Substitutions in a nanobody against a Halodesulfovibrio DUF1799 protein

Target, a DUF1799 domain-containing protein from Halodesulfovibrio: MLDAPRLLPQCFDAWTLWLEVQTQWRVSFGVRTGLDMAAVKAVAELLDIELTPPTYRILRGLELHVLQNVKPDKDTA

Starting nanobody, numbered sequentially along the chain: QVQLVESGGGSVQPGESLRLSCQASGRPVNINSMAWYRQAPGKQRELVARIHISGFAIYGDSAWGRFTISRDNTRNTVYLQMTSLNVEDTAVYYCNGLVWEGSSPTDVSLYWGRGTQVTVSS

A model of the two together, with the target as the first chain:
Amino acid sequence: MLDAPRLLPQCFDAWTLWLEVQTQWRVSFGVRTGLDMAAVKAVAELLDIELTPPTYRILRGLELHVLQNVKPDKDTA
Amino acid sequence: QVQLVESGGGSVQPGESLRLSCQASGRPVNINSMAWYRQAPGKQRELVARIHISGFAIYGDSAWGRFTISRDNTRNTVYLQMTSLNVEDTAVYYCNGLVWEGSSPTDVSLYWGRGTQVTVSS
């Protein structure tokens, strides 16, 4: 049908940020609690990426995906 | 503190291929991602491709389907294999590296090479 899809700009930006910050987590008592948003903002500034609401939501989705897989809880019972 | 040096640029005819290389040197650091950008005269600089230290790559619209980015982490070197070149690919190609310098969440730096010229003309 169509060739492999090109990423929408907000998806491309979110994925770019994810690649750089996926090792930068807030950790409490040895458990990841969320991405370090100061790191996300610092990388976004360096790469001239605007953190628009759509881009942020995609990044949050990736964050939640990792948190669910590292800590399989109530949503997989 | 990190120096990036591009090579492999030159003049080719449409339809030909080129391979660019970029070597990082200086103090030993893990470079979180390495990328190729390009800028044609009178145009804004654009991302061609970026590759994470894990090997995962993303491509800009101009490179999709024609170019391949790869890296050698032991040599801190990134490559860009360009195929099916056309005149619109004429630009200065810049190597770029993003490095986490320390433990602070804002201790991140972006390093640039001086660029290498690619010219595609018949």

All structures and binding outcomes here are computed predictions, with no experimental measurement behind them.

1. What is the verdict on W100L, in the binder's CDR3? Prediction: unfavourable, with weaker binding than the starting design. Trp100 hydrogen-bonds to the backbone of target Glu20 and lies against target Val21, Gln24, Ala39 and Val43. Leucine keeps only the contact with Gln24. Although hydrophobic, it is probably too small to cover the surface that a broad, flat ring spans. The starting sequence remains the working design.

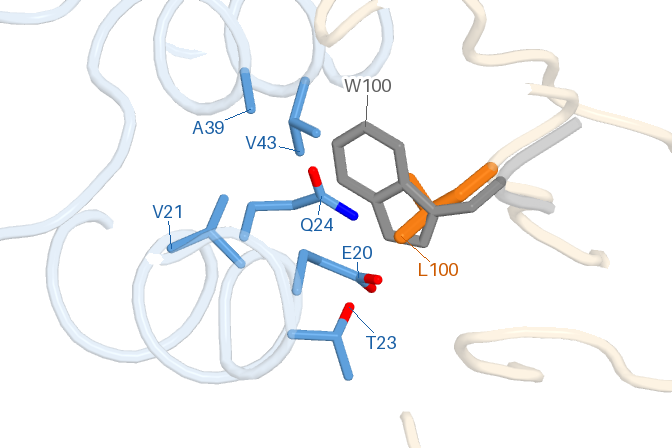
W100L, with the old side chain gray, the new one orange, and target Glu20, Val21, Gln24, Ala39 and Val43 among the residues in blue. In every panel, a dashed line is a polar contact in that particular model; some don't hold up in repeat predictions, and the text doesn't count them.

2. Which label fits W100F: beneficial, detrimental or neutral? Prediction: neutral. Phenylalanine gives up tryptophan's hydrogen bond and its contacts with target Val21 and Ala39, but still meets Gln24 and Val43. Elsewhere, binder Trp64 gains a contact with target Pro5. A nonpolar aromatic ring reaching Val43 may therefore be enough here, even without the hydrogen bond. With no gain, the working design keeps Trp100.

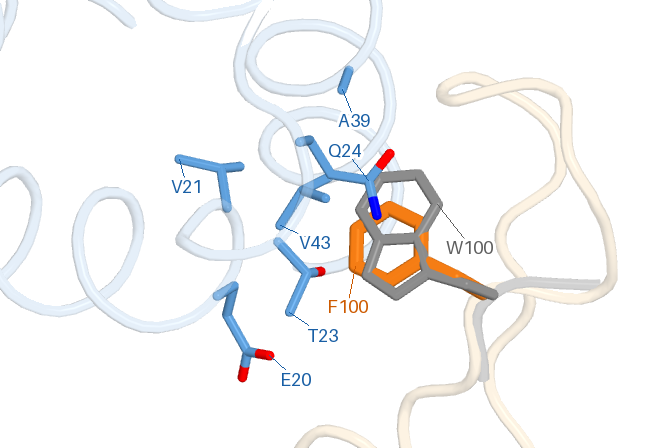
W100F beside target Glu20, Val21, Gln24, Ala39 and Val43.

3. Is S33A, in CDR1, expected to strengthen or weaken binding? Prediction: it weakens binding. The hydroxyl of binder Ser33 hydrogen-bonds to target Glu20, which alanine only grazes. Binder Arg50 also loses its salt bridge to Glu20, and binder Val108 loses contact with target Val43. The serine may help hold the glutamate where other partners can reach it. Ser33 stays.

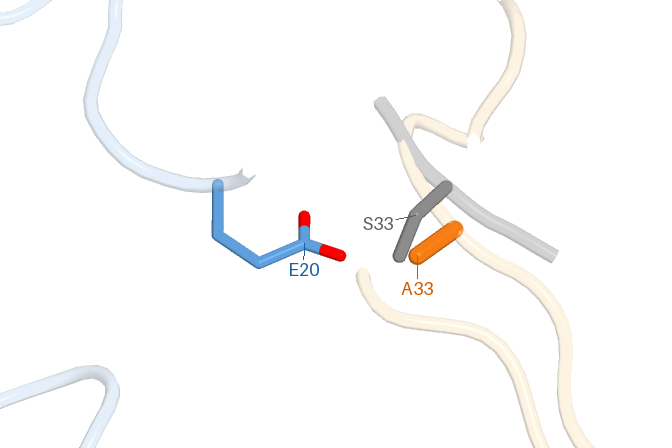
S33A next to target Glu20.

4. Claim: the CDR3 candidate S109D is a better binder than the working design. Agree or disagree? Prediction: disagree; it is about equal. Serine and aspartate alike only brush target Leu46. The added negative charge finds no partner and apparently disturbs little at this edge of the interface. The substitution is not carried forward.

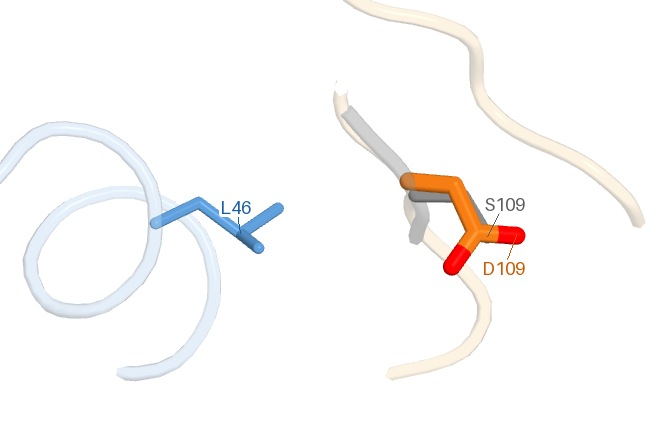
S109D next to target Leu46.

5. Does L98F, in CDR3, impair binding? Prediction: yes, binding is impaired. Binder Leu98 rests against target Glu20 and Leu47. Phenylalanine keeps Glu20 but trades Leu47 for target Val43 and Leu46. Meanwhile, binder Arg50 parts from target Leu47, and binder Val108 from target Ala42 and Val43. The larger ring seems to make its contacts at its neighbours' expense, so Leu98 is retained.

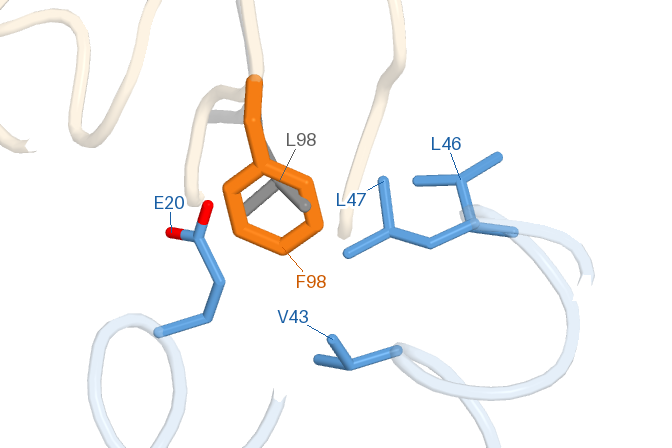
L98F among target Glu20, Val43, Leu46 and Leu47.

6. Is S109T likely to harm binding? Prediction: no, it is likely beneficial. Threonine, like the serine before it, makes only glancing contact with target Leu46, so the contacts do not explain the gain. One possibility is that its beta-branched side chain steadies CDR3 between binder Val108 and Leu110, both of which touch the target. S109T joins the working design.

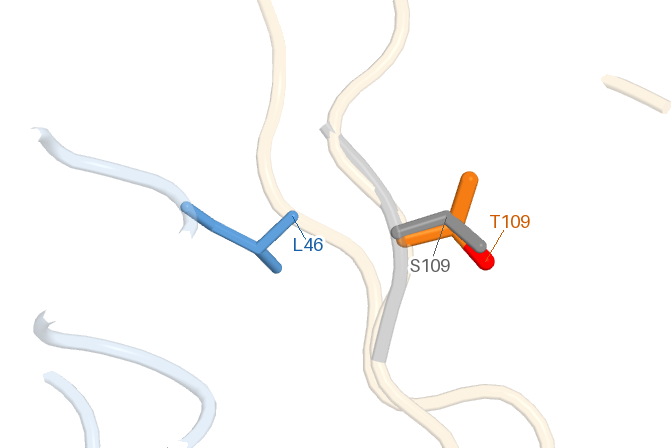
S109T shown with target Leu46.

7. What is the verdict on P105L, in CDR3? Prediction: unfavourable, with weaker binding. Proline and leucine both sit against target Asp36, but with leucine, binder Trp100 loses target Val21 and binder Thr106 loses target Ala42. Proline restricts the backbone, and that stiffness may shape the loop so that nearby side chains meet the target. The working design keeps Pro105.

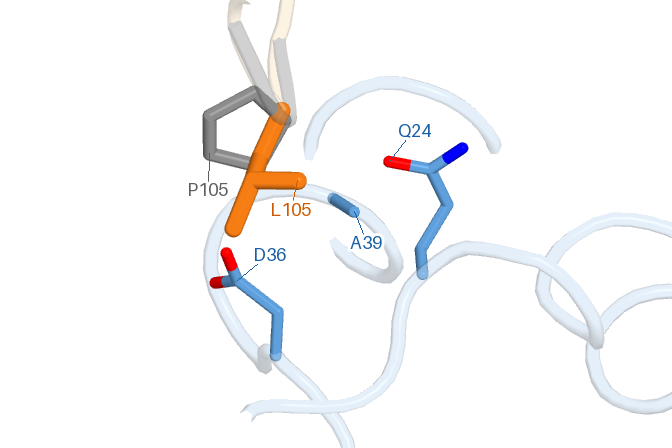
P105L near target Gln24, Asp36 and Ala39.

8. Is N32K, in CDR1, best labelled beneficial, detrimental or neutral? Prediction: strongly detrimental. Binder Asn32 hydrogen-bonds to both the backbone and the side chain of target Glu20. Lysine merely leans on Glu20 and bonds to target Thr23 instead. Binder Trp100 loses its Glu20 backbone bond and its contact with target Val21, while binder Leu98 loses target Leu47. A positive charge near a glutamate does not guarantee a salt bridge, and lysine is probably too long for this spot. Asn32 stays.

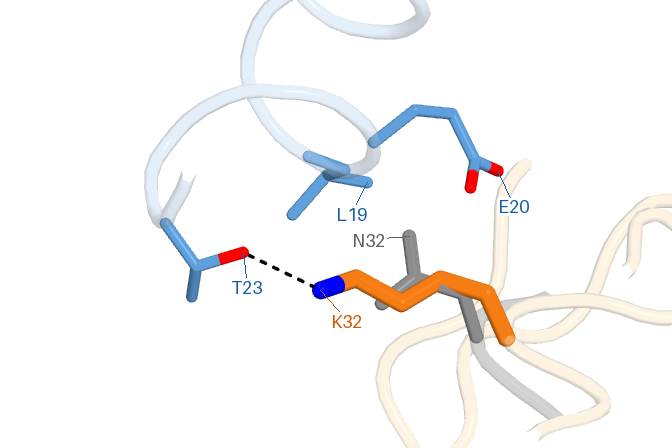
N32K beside target Leu19, Glu20 and Thr23.

9. Is S33N expected to strengthen or weaken binding? Prediction: it weakens binding greatly. Asparagine fails to reproduce serine's hydrogen bond to target Glu20 and only skims target Thr16, Glu20 and Leu47. Binder Asn32 loses its bonds to Glu20 too, and the binder's own Leu47 leaves target Phe12. A new hydrogen bond from binder Trp100 to Glu20 and a contact between binder Leu98 and target Leu46 do not compensate. Taken with S33A, this suggests that the position needs both small size and a hydroxyl. Ser33 is kept.

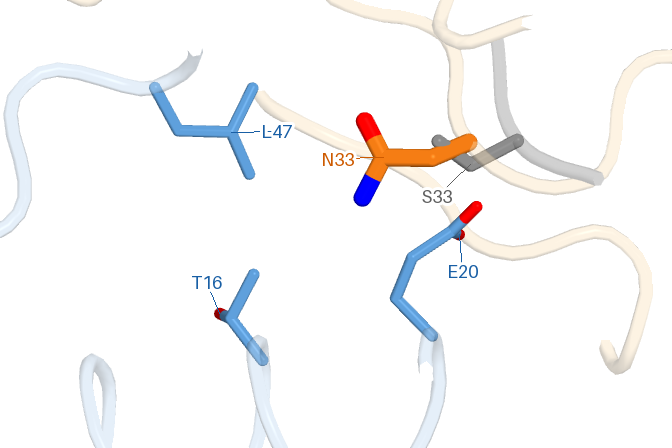
S33N among target Thr16, Glu20 and Leu47.

10. Claim: the W100Y candidate binds better than the working design. Agree or disagree? Prediction: disagree; it binds worse. Tyrosine preserves the hydrogen bond to the target's Glu20 backbone and the contacts with Gln24 and Val43, but loses Val21 and Ala39. Phenylalanine is tolerated with the same packing and no hydrogen bond, so these contacts alone do not explain the drop. Perhaps the added hydroxyl is costly to accommodate against a partly nonpolar surface. Trp100 remains.

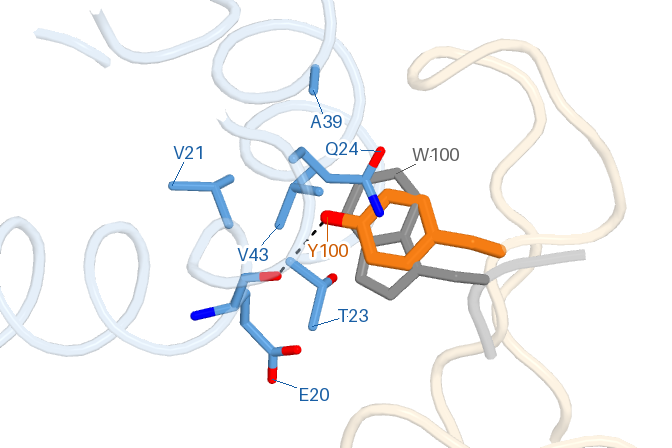
W100Y with target Glu20, Val21, Gln24, Ala39 and Val43.

11. Does N32R impair binding? Prediction: yes, severely. Arginine hydrogen-bonds to the backbone of target Leu19 and Glu20 and lies against Glu20, but lacks asparagine's bond to the glutamate side chain. As with lysine, binder Trp100 loses its Glu20 backbone bond and its contact with target Val21. A salt bridge between binder Asp61 and target Arg6 also disappears. Both long, positive residues seem to unsettle an arrangement that the short amide fits. The working design retains Asn32.

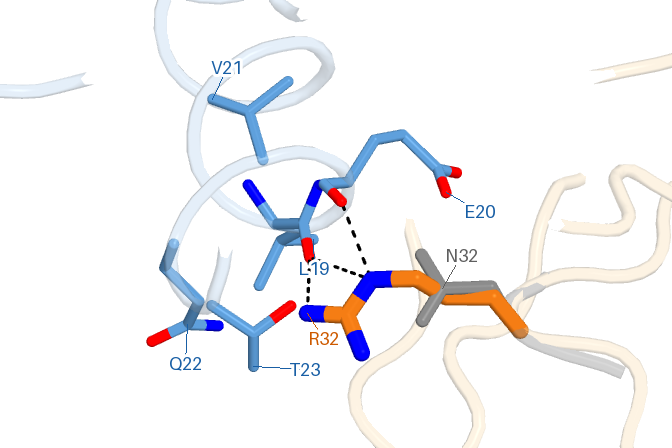
N32R alongside target Leu19, Glu20, Val21, Gln22 and Thr23.

12. Is F56I, in CDR2, likely to harm binding? Prediction: no, it is likely beneficial. Binder Phe56 touches target Trp15 and Leu19, whereas isoleucine keeps only Leu19. The contacts offer no clear reason for the gain, though a compact, branched hydrophobic side chain may sit more comfortably against this helix than a ring does. F56I joins S109T in the working design.

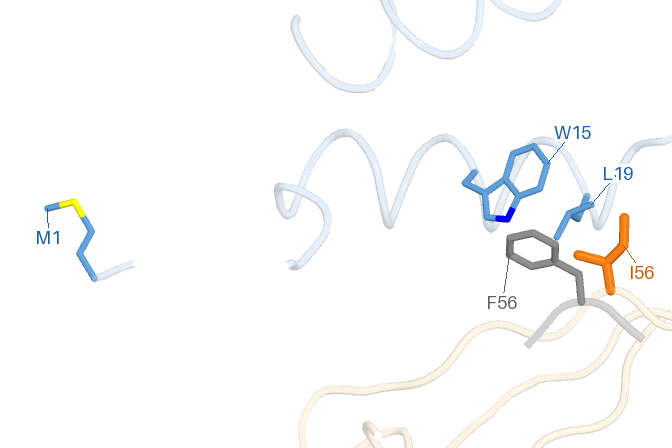
F56I near target Met1, Trp15 and Leu19.

13. What is the verdict on P105L now that the working design carries F56I? Prediction: unfavourable, with weaker binding again. Here binder Pro105 contacts target Asp36 and Ala39. Leucine keeps Asp36 and exchanges Ala39 for target Gln24, while binder Thr106 once more loses target Ala42. Seeing that loss in both backgrounds supports the idea that proline positions this stretch of CDR3. The substitution is dropped.

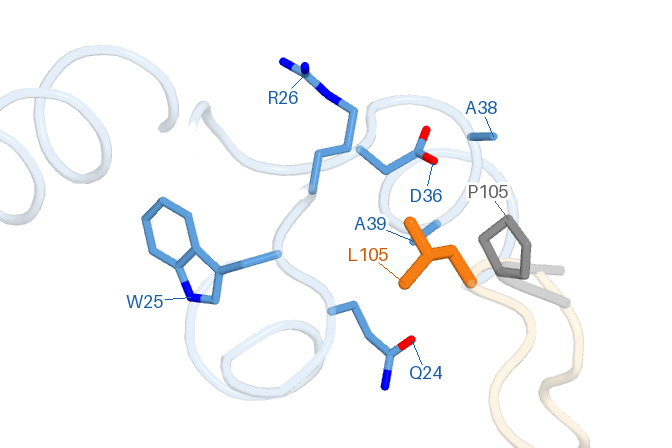
P105L with target Gln24, Asp36, Ala38 and Ala39.

14. Which label fits R50F, in CDR2: beneficial, detrimental or neutral? Prediction: strongly detrimental. Binder Arg50 forms a salt bridge with target Glu20 and rests against target Leu47. The candidate cannot be placed reliably on the target, so its contacts are unknown. Phenylalanine has no charge to pair with a carboxylate, which plausibly accounts for much of the loss. Arg50 stays.

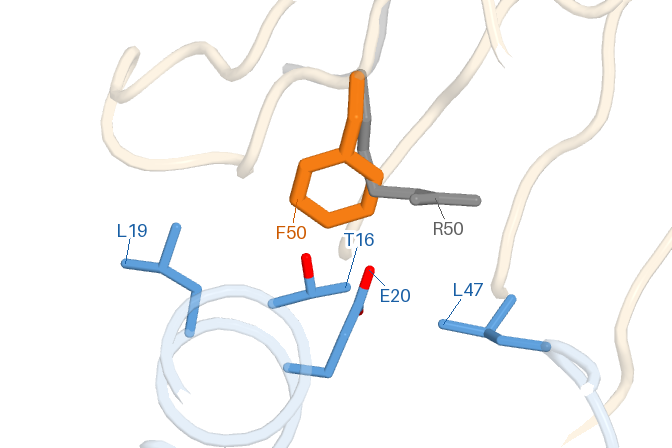
R50F overlaid on the working design's pose, with target Thr16, Leu19, Glu20 and Leu47.

15. Is L110F, in CDR3, expected to strengthen or weaken binding? Prediction: it weakens binding. Either side chain meets target Leu46 and Leu47, so the ring finds no new partner, and binder Arg50 loses its contact with target Leu47. As with L98F, extra bulk on this patch may push a neighbour out of place. The working design keeps Leu110.

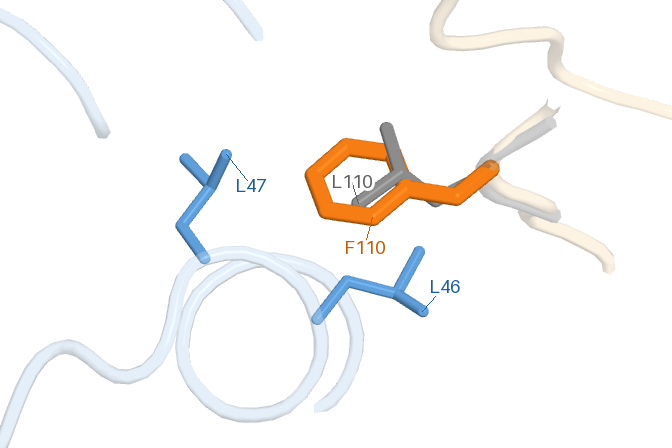
L110F beside target Leu46 and Leu47.

16. Claim: the W100K candidate is a better binder than the working design. Agree or disagree? Prediction: disagree; it binds far worse. Lysine keeps a hydrogen bond to the target's Glu20 backbone and adds one to Thr23, yet gives up all of tryptophan's packing against target Val21, Gln24, Ala39 and Val43. Together with the other substitutions here, this suggests that covering the surface matters more than hydrogen bonding. Trp100 is retained.

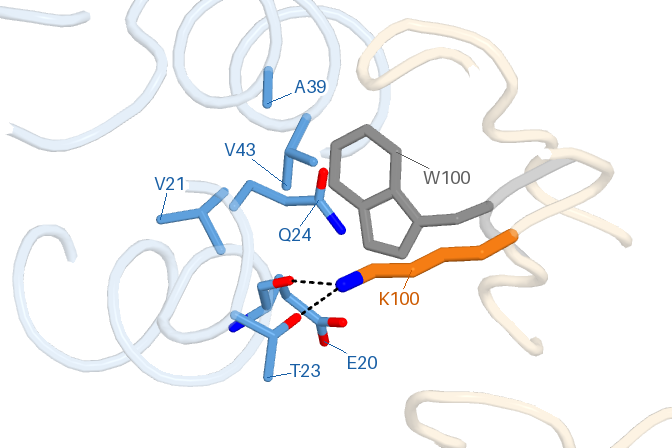
W100K among target Glu20, Val21, Thr23, Gln24, Ala39 and Val43.

The best design overall carries F56I and S109T. It is predicted to bind better than the starting nanobody, with moderate confidence in the modelled interface.

Final sequence: QVQLVESGGGSVQPGESLRLSCQASGRPVNINSMAWYRQAPGKQRELVARIHISGIAIYGDSAWGRFTISRDNTRNTVYLQMTSLNVEDTAVYYCNGLVWEGSSPTDVTLYWGRGTQVTVSS

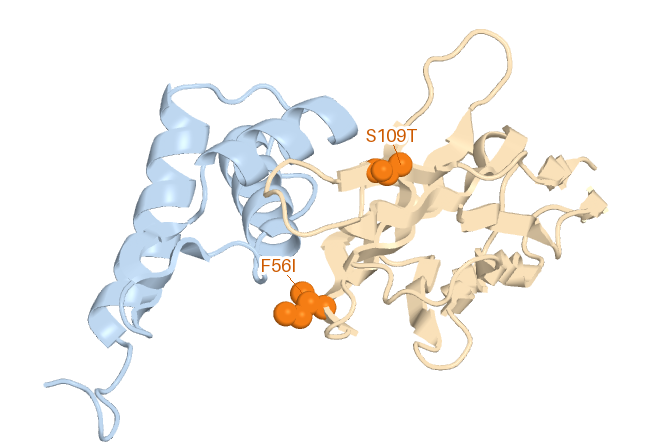
The final complex, with the target pale blue, the binder pale orange, and the F56I and S109T side chains as orange spheres.

The predictions favour a binder that surrounds target Glu20 with closely fitted polar partners: a short amide at Asn32, a small hydroxyl at Ser33 and a positive charge at Arg50. Every substitution tried at these binder positions weakens predicted binding, most of them greatly.

Beside this polar centre, the predictions favour a largely nonpolar aromatic ring at binder position 100, either tryptophan or phenylalanine, reaching target Gln24 and Val43. Leucines at binder positions 98 and 110 suit the patch around target Leu46 and Leu47, and proline at 105 appears to keep CDR3 seated. Against target Leu19, binder position 56 does better with isoleucine than with phenylalanine, while the peripheral position 109 does better with threonine than with serine. Binder His52, Ile58, Thr106 and Val108 also line the modelled interface, but their preferences are untested.

On the binder, the predictions argue against long positive side chains at 32, removing or enlarging serine's polar group at 33, phenylalanine at 50, 98 or 110, leucine at 105, and leucine, tyrosine or lysine at 100. They favour keeping the network around target Glu20 and the neighbouring packing intact over adding bulk or isolated hydrogen bonds.